The starting design was an antibody Fv set against a Burkholderiales ETC complex I subunit, or possibly one domain of it. All structures and binding outcomes described here came from computation, not experiment.

Target: MGKYRIAACPRQLPSGQFAAQVSIASGHGSASTDRVMRFHSEFASHDAAARYAVEQGIDWVRASTRPH

Starting design: VH: QVQLPESGPRLVKPSETLSLTCSVSGESIPDIYNAWTWIRQHPGKGLEWIGNIRRSGTTKYSPSLKTRLTISIDTSKNQFYLRLNSATAADTAVYYCARERISIIDGILNILGMDVWGQGTTVTVSS VL: DIVMTQSPLSLPVTPGEPASISCRSSQSVLFNEDDTLLDWYLQKPGQSPQLLIYLVSNRASGVPDRFSGSGSGTYFTLKISRVEAEDVGVYYCMQRLRRPFTFGQGTKVEIK

Predicted structure:
């Protein structure tokens, strides 16, 4: 399957806020690539951080697709 | 069923701001990553993508309209909005809102089509 | 901008006959190994556009089997195996990979 797999992985900060973070994997078997993107933005809830991170990941994937 | 009625003034004077509302009803869960889209159609012509907004407030704009364009969202009212400043006769069109369906199922990203459209609202920019 | 070019722009048809519309993109609209962000929309007279085909070849819910999409790279085709009177309207291809997302000029299908 050559589709993108996207997973939010917010990180709780000492302040109690959440840092937005997303994992992006693509490819098939041994041709897979993985990327973790961290964002400066912080959020009061886990869900807000997760939503933001996923949305940014989706937009990044669409903007960054390159000819193989 | 998801419905996307558009509303707003049908007549706008040149140099004024064109303002439209799209009301979203019947939103499907878990479709939380959809892009809420504005598209217009000039008289007797084809379709032009204007821009979109996601639930978080993140916007993407057509470069040709970017300097005059604001798209915003009010999640408490389940509405998103189009504002186009400094209107001219070239902005006369039927304006549609549409949902670009985007989902993540078992971690897998699916970018589907614009599966729901509003009925369209005609805006005339005239002296 | 990715320019989408449709042919023909006007397509008079006889009911029961096949129809074919082509769409060319000025550059690839491939998203991943399996998916190409290329759709077809139908705007029937007096109506909003409606999704017909997404990702080159997938029929939207409720779209009859007589509609099919195909293509790859920069060349795509919509086929109607047997045109019915209800199929009249303007057909648009659309790419959704690169902003601004762009439509073809439209193909007006009408009964001759």
């Amino acid at each position: 399957m050559g589709k993108y797999r996207i997973a939010a992985c917010p990180r709780q900060l000492p302040s109690g806020q959440f840092a937005a973070q997303v994992s992006i994997a693509s490819g098939h078997g041994s041709a897979s690539t993985d990327r973790v993107m961290r964002f400066h933005s912080e959020f009061a809830s886990h869900d807000a951080a997760a939503r933001y991170a996923v949305e940014q990941g989706i937009d990044w994937v669409r903007a960054s697709t390159r000819p193989h | 069923q998801v419905q996307l009625p558009e509303s707003g003034p049908r007549l706008v004077k040149p140099s004024e701001t064109l303002s439209l509302t799209c009301s979203v009803s019947g939103e499907s869960i878990p479709d939380i990553y959809n892009a809420w889209t504005w598209i217009r159609q000039h008289p007797g012509k084809g379709l032009e993508w204007i821009g979109n907004i996601r639930r978080s407030g993140t916007t993407k704009y057509s470069p040709s309209l970017k300097t005059r364009l604001t798209i915003s969202i009010d999640t408490s009212k389940n509405q998103f909005y189009l504002r186009l400043n400094s209107a001219t006769a070239a902005d006369t069109a039927v304006y549609y809102c549409a949902r670009e369906r985007i989902s993540i199922i078992d971690g897998i990203l699916n970018i589907l089509g614009m599966d729901v459209w509003g009925q369209g609202t005609t805006v005339t920019v005239s002296s | 901008d990715i320019v989408m070019t449709q042919s023909p722009l006007s397509l008079p048809v006889t009911p029961g006959e096949p129809a074919s519309i082509s769409c060319r993109s000025s550059q690839s609209v491939l998203f991943n190994e399996d998916d190409t962000l290329l759709d077809w929309y139908l705007q029937k007279p007096g109506q909003s556009p409606q999704l017909l085909i997404y990702l080159v070849s997938n029929r939207a819910s409720g779209v009859p089997d007589r509609f099919s999409g195909s293509g790859s790279g920069t060349y795509f085709t919509l086929k109607i195996s047997r045109v019915e009177a209800e199929d009249v309207g303007v057909y648009y291809c659309m790419q959704r990979l690169r902003r601004p997302f762009t439509f073809g000029q439209g193909t007006k299908v009408e009964i001759k």

Numbering is sequential along each chain. Binder residues are labelled VH or VL, and unlabelled residues belong to the target.

The Fv covered a helix and a neighbouring strand. VH Tyr33 and CDR-H2 lay along the helix from Arg51 to Asp59, while CDR-H3 made backbone hydrogen bonds to Tyr4 and Ile6. CDR-L1 met the target's N-terminus, and both chains converged on Arg62. This design was the first baseline, the running best from which mutants were made.

## Mutant 1

VH Ser56→Asp, VH Ile102→Leu and VL Asn32→Leu together were far inferior by the score. No reliable pose emerged. VH Ser56 had hydrogen-bonded to Glu55, so a carboxylate there may have been repelled. VH Ile102 had only grazed the helix, and VL Asn32 had rested against Gly2 and Tyr4.

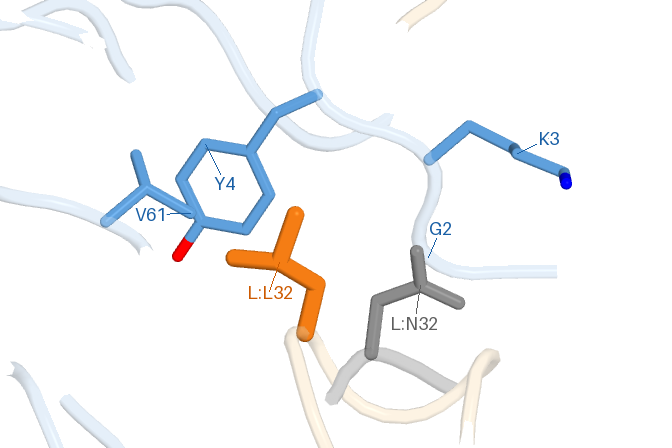
VL Asn32→Leu near Gly2, Lys3, Tyr4 and Val61, with the old side chain gray, the new one orange and target residues blue. The close-ups each come from a single predicted structure, whose polar contacts are dashed; some don't hold up in repeat predictions, and the text doesn't count them.

## Mutant 2

For VH Arg54→Leu with VH Ile108→Thr, the predicted effect was strongly negative. The complex could not be placed with confidence. Leucine could not retain VH Arg54's salt bridge to Asp59, and threonine offered less nonpolar surface where VH Ile108 had met Lys3 and Arg5. Either loss might have contributed.

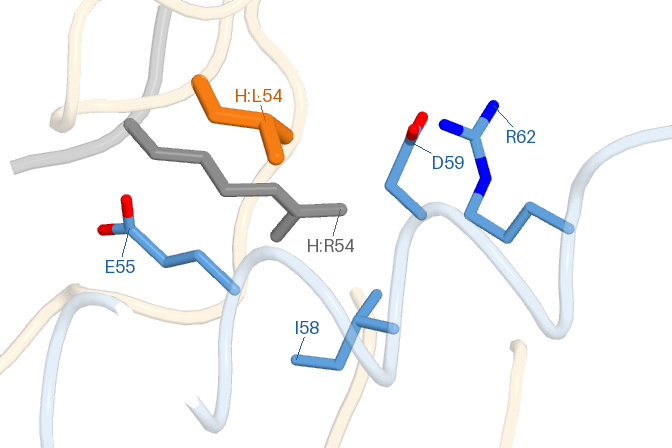
VH Arg54→Leu beside Glu55, Ile58, Asp59 and Arg62.

## Mutant 3

Combining VH Tyr33→Met and VL Phe31→Ile was predicted to be severely damaging. The pose became uncertain. Two rings had been removed at once, one from Arg51, Val54, Glu55 and Ile58, the other from Tyr4, Val61 and Arg62. The replacements were hydrophobic but may have fitted those surfaces poorly.

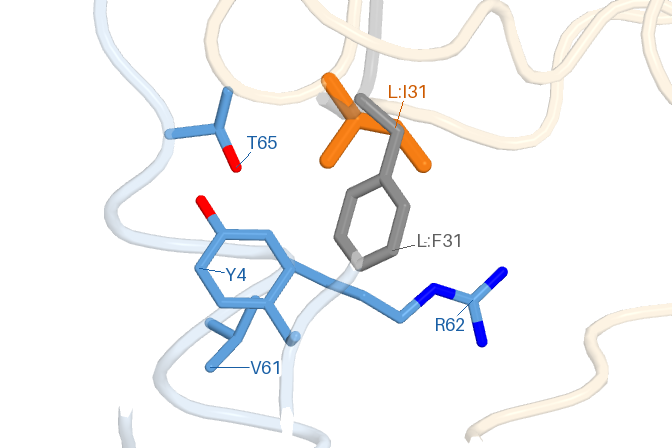
VL Phe31→Ile, overlaid on the earlier pose, near Tyr4, Val61 and Arg62.

## Mutant 4

VH Glu100→Gln plus VL Asp35→Tyr scored far below the baseline. These acids had formed salt bridges with Arg62 and Lys3, respectively. Neutralizing both probably weakened charge complementarity, although there was no dependable model to inspect.

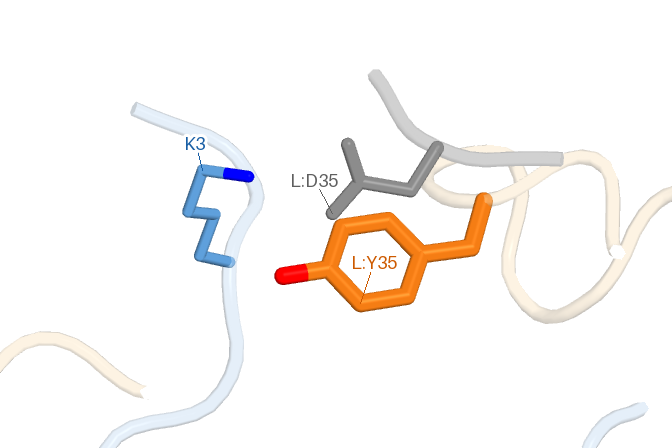
VL Asp35→Tyr, overlaid on the earlier pose, beside Lys3.

## Mutant 5

The swaps VH Asp106→Asn, VL Phe31→Ser and VL Asn32→Asp had a large negative predicted effect. VH position 106 had no stable contact before or after. VL Ser31 lost the ring's packing, VL Asp32 merely brushed Arg66, and VL Asp35's salt bridge disappeared. Serine was probably too small to hold CDR-L1 against the target.

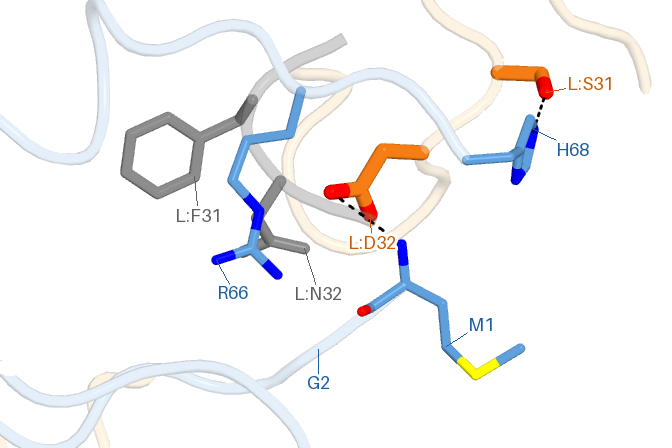
VL Asn32→Asp and VL Phe31→Ser, with the old binder overlaid on the new pose, near Met1, Gly2, Arg66 and His68.

## Mutant 6

VL Phe31→Leu with VL Asn32→Ser was superior by the score. Leucine preserved the contacts with Tyr4, Val61 and Arg62, so this patch did not require a ring. Serine stayed against Tyr4 and added a hydrogen bond to the Gly2 backbone, while VL Asp34 also came to touch Gly2. The smaller pair may have let the loop settle closer. Both swaps entered the baseline.

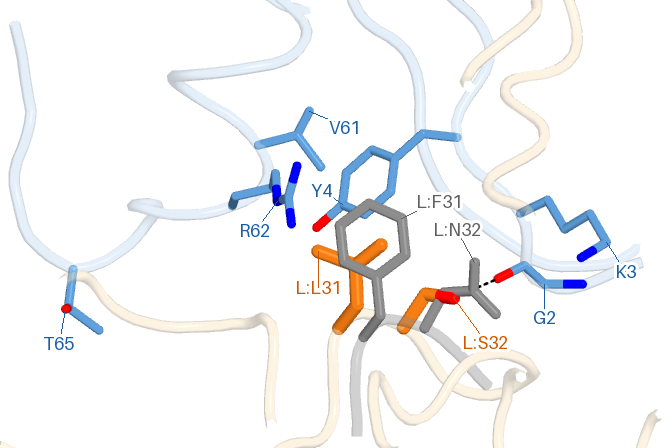
VL Phe31→Leu and VL Asn32→Ser near Gly2, Tyr4, Val61 and Arg62.

## Mutant 7

Introducing VH Leu109→Trp and VL Phe101→Glu was predicted to be very damaging. No trustworthy pose resulted. VH Leu109 had nestled among Tyr4, Ile6 and Ile58, where tryptophan may have been too bulky. Glutamate offered Arg62 an opposite charge but removed the ring that had lain against it.

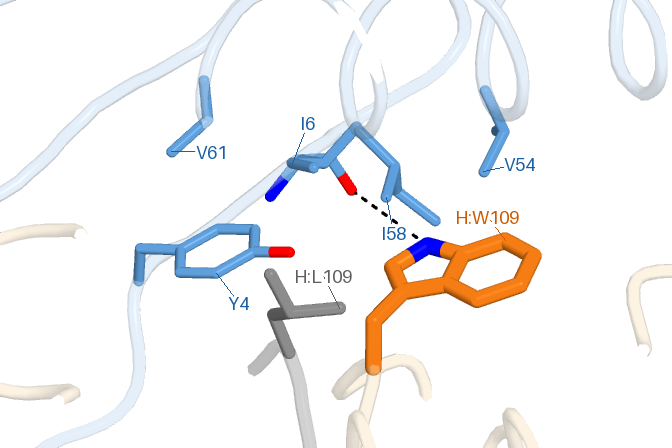
VH Leu109→Trp among Tyr4, Ile6, Val54, Ile58 and Val61.

## Mutant 8

VH Ile32→Pro and VL Asp34→Leu were predicted to be tolerated, with essentially no change. Each traded a hydrogen bond for packing alone, proline at Arg51 and leucine at Gly2 and Lys3. A new salt bridge from VH Lys60 to Asp59 may have compensated. Neither swap was kept.

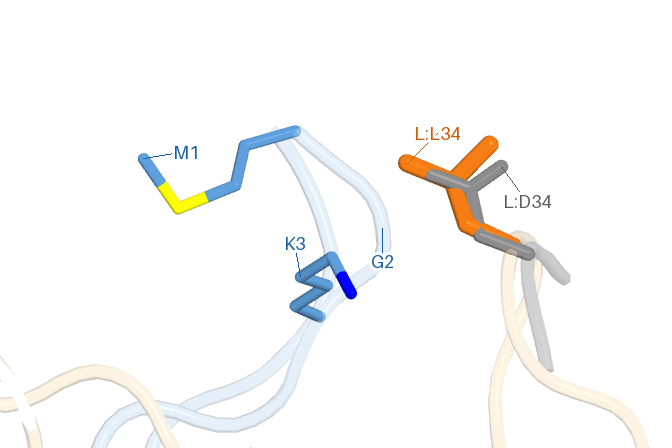
VL Asp34→Leu beside Met1, Gly2 and Lys3.

## Mutant 9

With VH Ile104→Met, VL Glu33→Leu and VL Asp34→Arg, the mutant was markedly inferior by the score. Methionine kept Ile6 but lost Val54. Both VL positions disengaged, giving up hydrogen bonds to His28 and Gly2. Replacing two acids and adding a positive charge probably suited the region around Lys3 poorly.

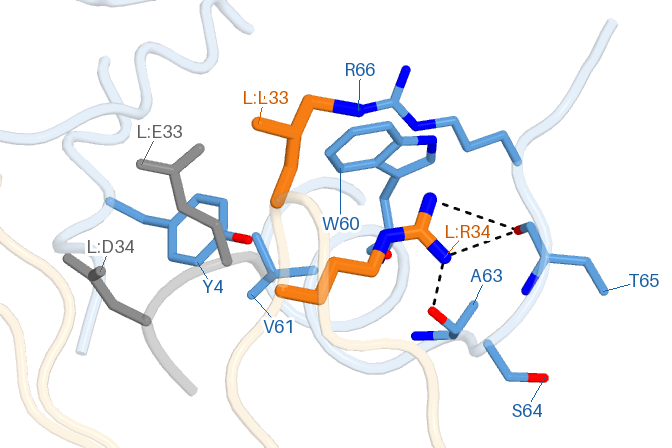
VL Asp34→Arg and VL Glu33→Leu, with the old binder overlaid on the new pose, near Tyr4, Trp60, Val61 and Arg66.

## Mutant 10

VH Tyr33→Phe, VH Ile108→Met and VL Leu37→Ile looked conservative, yet their predicted effect was sharply negative. The model gave no secure placement. The original residues had contacted the helix, Lys3 and, faintly, Arg62, respectively, but those contacts did not explain so large a decline.

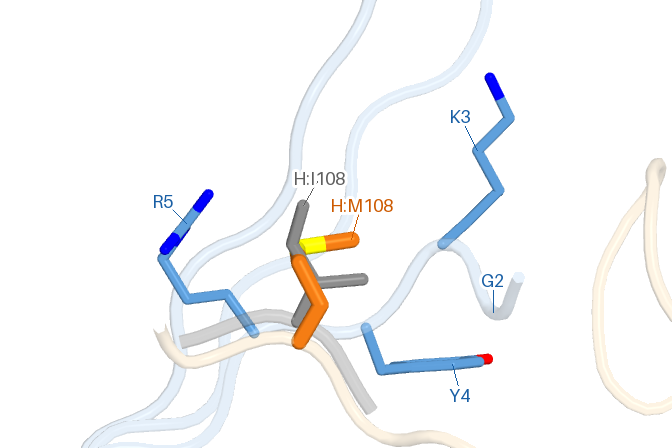
VH Ile108→Met near Gly2, Lys3, Tyr4 and Arg5.

## Mutant 11

The combination of VH Arg55→Ile, VH Ile104→Gly and VL Arg98→Asn was predicted to be highly damaging. The pose was unresolved. The arginines had lain against Arg51 and Thr65. Glycine erased the side chain touching Ile6 and Val54 and may have loosened CDR-H3, outweighing any relief of repulsion at Arg51.

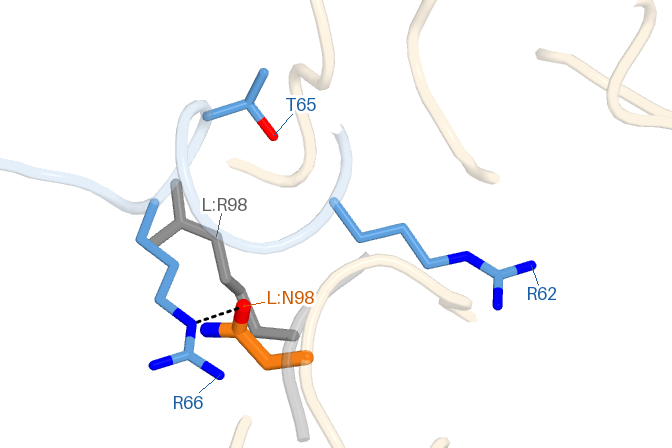
VL Arg98→Asn near Arg62, Thr65 and Arg66.

## Mutant 12

VH Ile32→Leu, VH Arg54→Tyr and VL Arg96→Asn were predicted to be advantageous. VH position 32 and VL position 96 kept their backbone hydrogen bonds to Arg51 and Arg62. Tyrosine lay against Glu55 and Asp59, hydrogen-bonding to the latter, and VL Arg99 took over the salt bridge to Asp59. Two positive charges had left the vicinity of Arg62, plausibly easing repulsion, though no swap was tested alone. All three were carried forward.

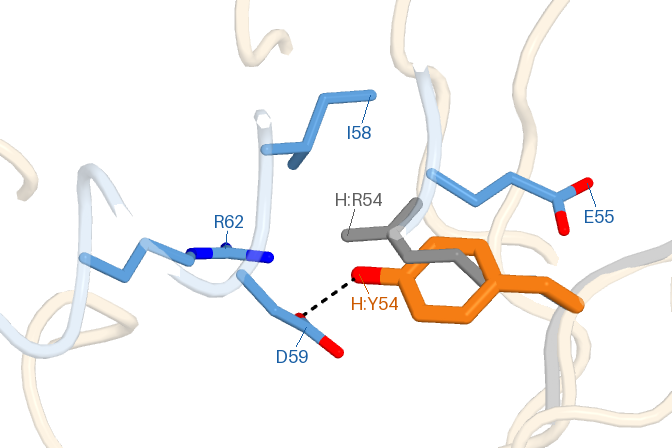
VH Arg54→Tyr beside Glu55, Ile58, Asp59 and Arg62.

## Mutant 13

A mutant bearing VH Tyr33→Leu, VL Asn96→Asp and VL Arg98→Ser was inferior by the score. Aspartate gained a salt bridge to Arg62, but serine lost arginine's hydrogen bonds to the helix end. Leucine reached only Val54, where tyrosine had also covered Arg51 and Ile58. These losses apparently outweighed the new charge pair.

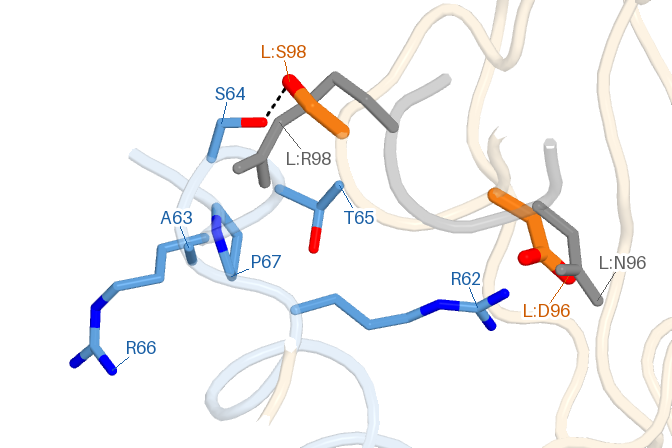
VL Arg98→Ser and VL Asn96→Asp near Arg62, Ala63, Ser64 and Thr65.

## Mutant 14

VH Tyr54→Phe, VL Ser32→Asp and VL Leu97→Val had a neutral predicted effect. Phenylalanine lost the Asp59 hydrogen bond but packed against Glu55 and Ile58, suggesting that the hydroxyl was dispensable. Aspartate hydrogen-bonded to the backbone of Tyr4 instead of Gly2, and VL position 97 remained marginal. The baseline stood.

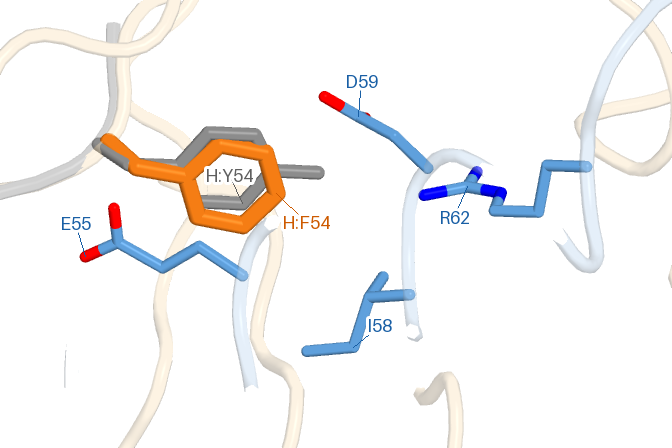
VH Tyr54→Phe beside Glu55, Ile58, Asp59 and Arg62.

## Mutant 15

For VH Arg55→Lys, VH Leu109→Ile and VL Asn96→Ser, the predicted effect was negative. Lysine reproduced arginine's contacts, and serine added a hydrogen bond to Arg62. Isoleucine, however, no longer packed against Tyr4, and CDR-L1 lost backbone bonds to Gly2. Branching nearer the backbone may have spoiled the fit.

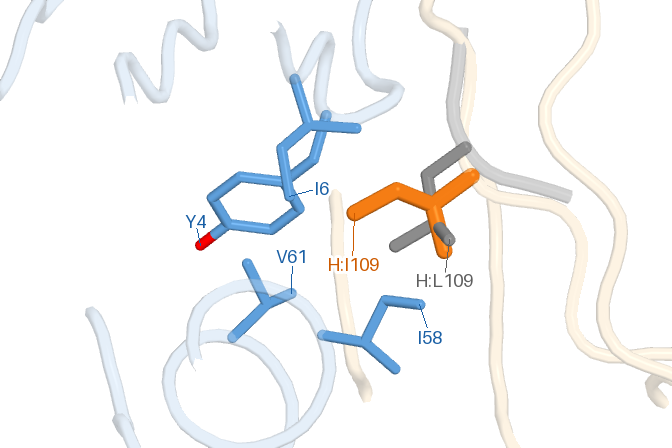
VH Leu109→Ile among Tyr4, Ile6, Ile58 and Val61.

## Mutant 16

VL Arg98→Glu with VL Arg99→Lys was predicted to be tolerated, without gain. Lysine maintained the Asp59 salt bridge. Glutamate abandoned the backbone hydrogen bonds to Arg62, Ala63 and Thr65, but also removed a like charge near Arg66, perhaps balancing the loss. The pair was not adopted.

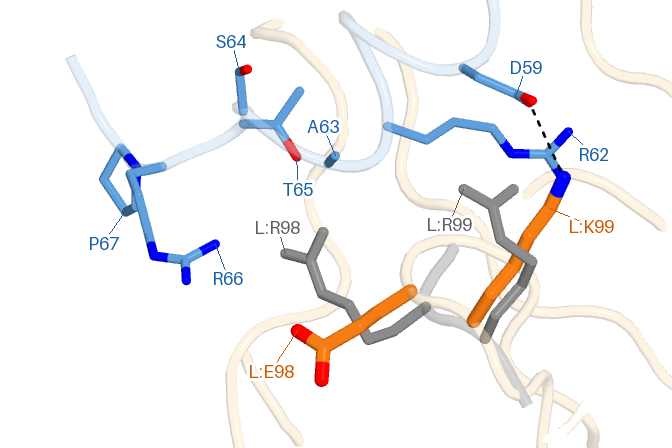
VL Arg98→Glu and VL Arg99→Lys near Asp59, Arg62, Thr65 and Arg66.

## Mutant 17

VH Thr58→Asn and VL Arg98→Lys left the score about level. Asparagine retained the Gln56 hydrogen bond and also reached Glu55 and Tyr52. Lysine preserved arginine's backbone bonds and engaged Thr65 further, while VL Leu31 lost touch with Arg62. The added contacts brought no net benefit, and the baseline was unchanged.

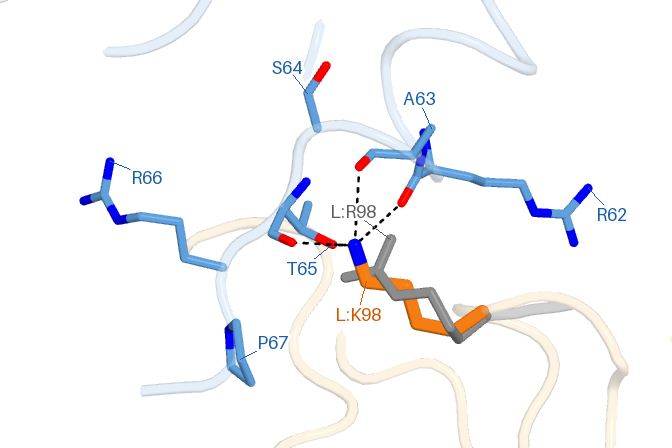
VL Arg98→Lys near Arg62, Ala63, Thr65 and Arg66.

## Mutant 18

Together, VH Tyr33→Arg, VL Asp34→Met and VL Phe101→Tyr were predicted to be damaging. VL Tyr101 added a hydrogen bond to Arg62, whereas methionine lost those to Gly2. VH Arg33 scarcely reached Ile58, and neighbouring backbone bonds to Arg51 vanished. Since leucine had been tolerated at VL position 34, losing VH Tyr33 was the likelier cause.

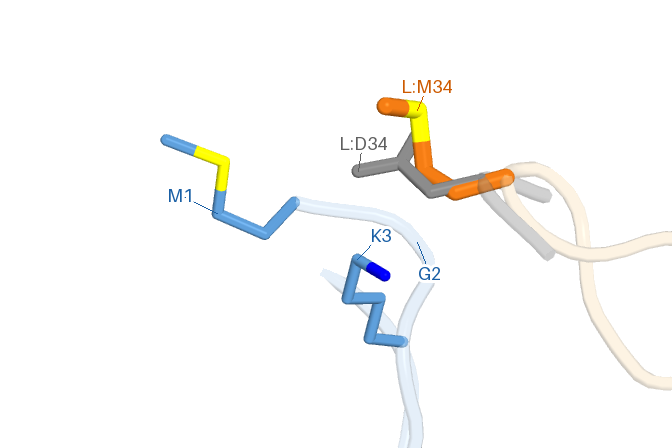
VL Asp34→Met beside Met1, Gly2 and Lys3.

## What the target favored

Mutant 12 was the best design overall, far superior to the start by the score and with a confidently predicted interface. It carried VH Ile32→Leu, VH Arg54→Tyr, VL Phe31→Leu, VL Asn32→Ser and VL Arg96→Asn.

Final design: VH: QVQLPESGPRLVKPSETLSLTCSVSGESIPDLYNAWTWIRQHPGKGLEWIGNIYRSGTTKYSPSLKTRLTISIDTSKNQFYLRLNSATAADTAVYYCARERISIIDGILNILGMDVWGQGTTVTVSS VL: DIVMTQSPLSLPVTPGEPASISCRSSQSVLLSEDDTLLDWYLQKPGQSPQLLIYLVSNRASGVPDRFSGSGSGTYFTLKISRVEAEDVGVYYCMQNLRRPFTFGQGTKVEIK

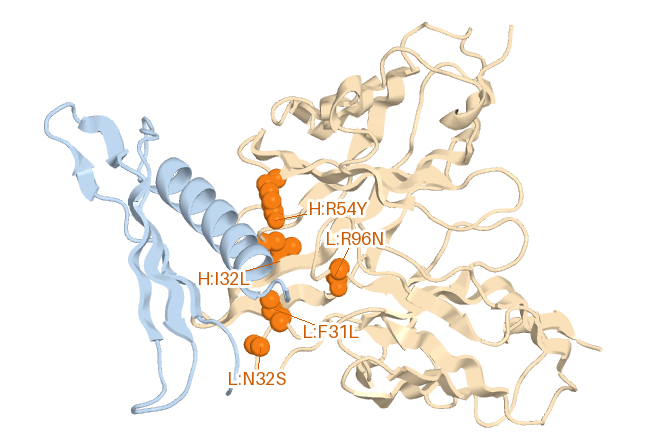
The whole final complex, with the target pale blue, the binder pale orange and side chains that differ from the start as orange spheres.

The predictions favored well-fitted nonpolar side chains across strand and helix: VH Leu109 among Tyr4, Ile6 and Ile58, VH Ile104 against Ile6 and Val54, and VL Leu31 against Tyr4, Val61 and Arg62. They also favored tyrosine at VH position 33 and an aromatic ring at VH position 54. Every mutant replacing VH Tyr33 or VH Leu109 fared worse, although always with other swaps present.

Around this core, the models preferred VH Glu100 facing Arg62, VL Asp35 facing Lys3, a basic residue at VL position 99 for Asp59, and serine or aspartate at VL position 32 to bond with the target's backbone. VH position 58 and VL position 98 allowed more latitude. The changes to avoid, by these predictions, were crowding positive charge near Arg62 or Lys3, placing an acid against Glu55, and sacrificing core packing for an extra polar contact.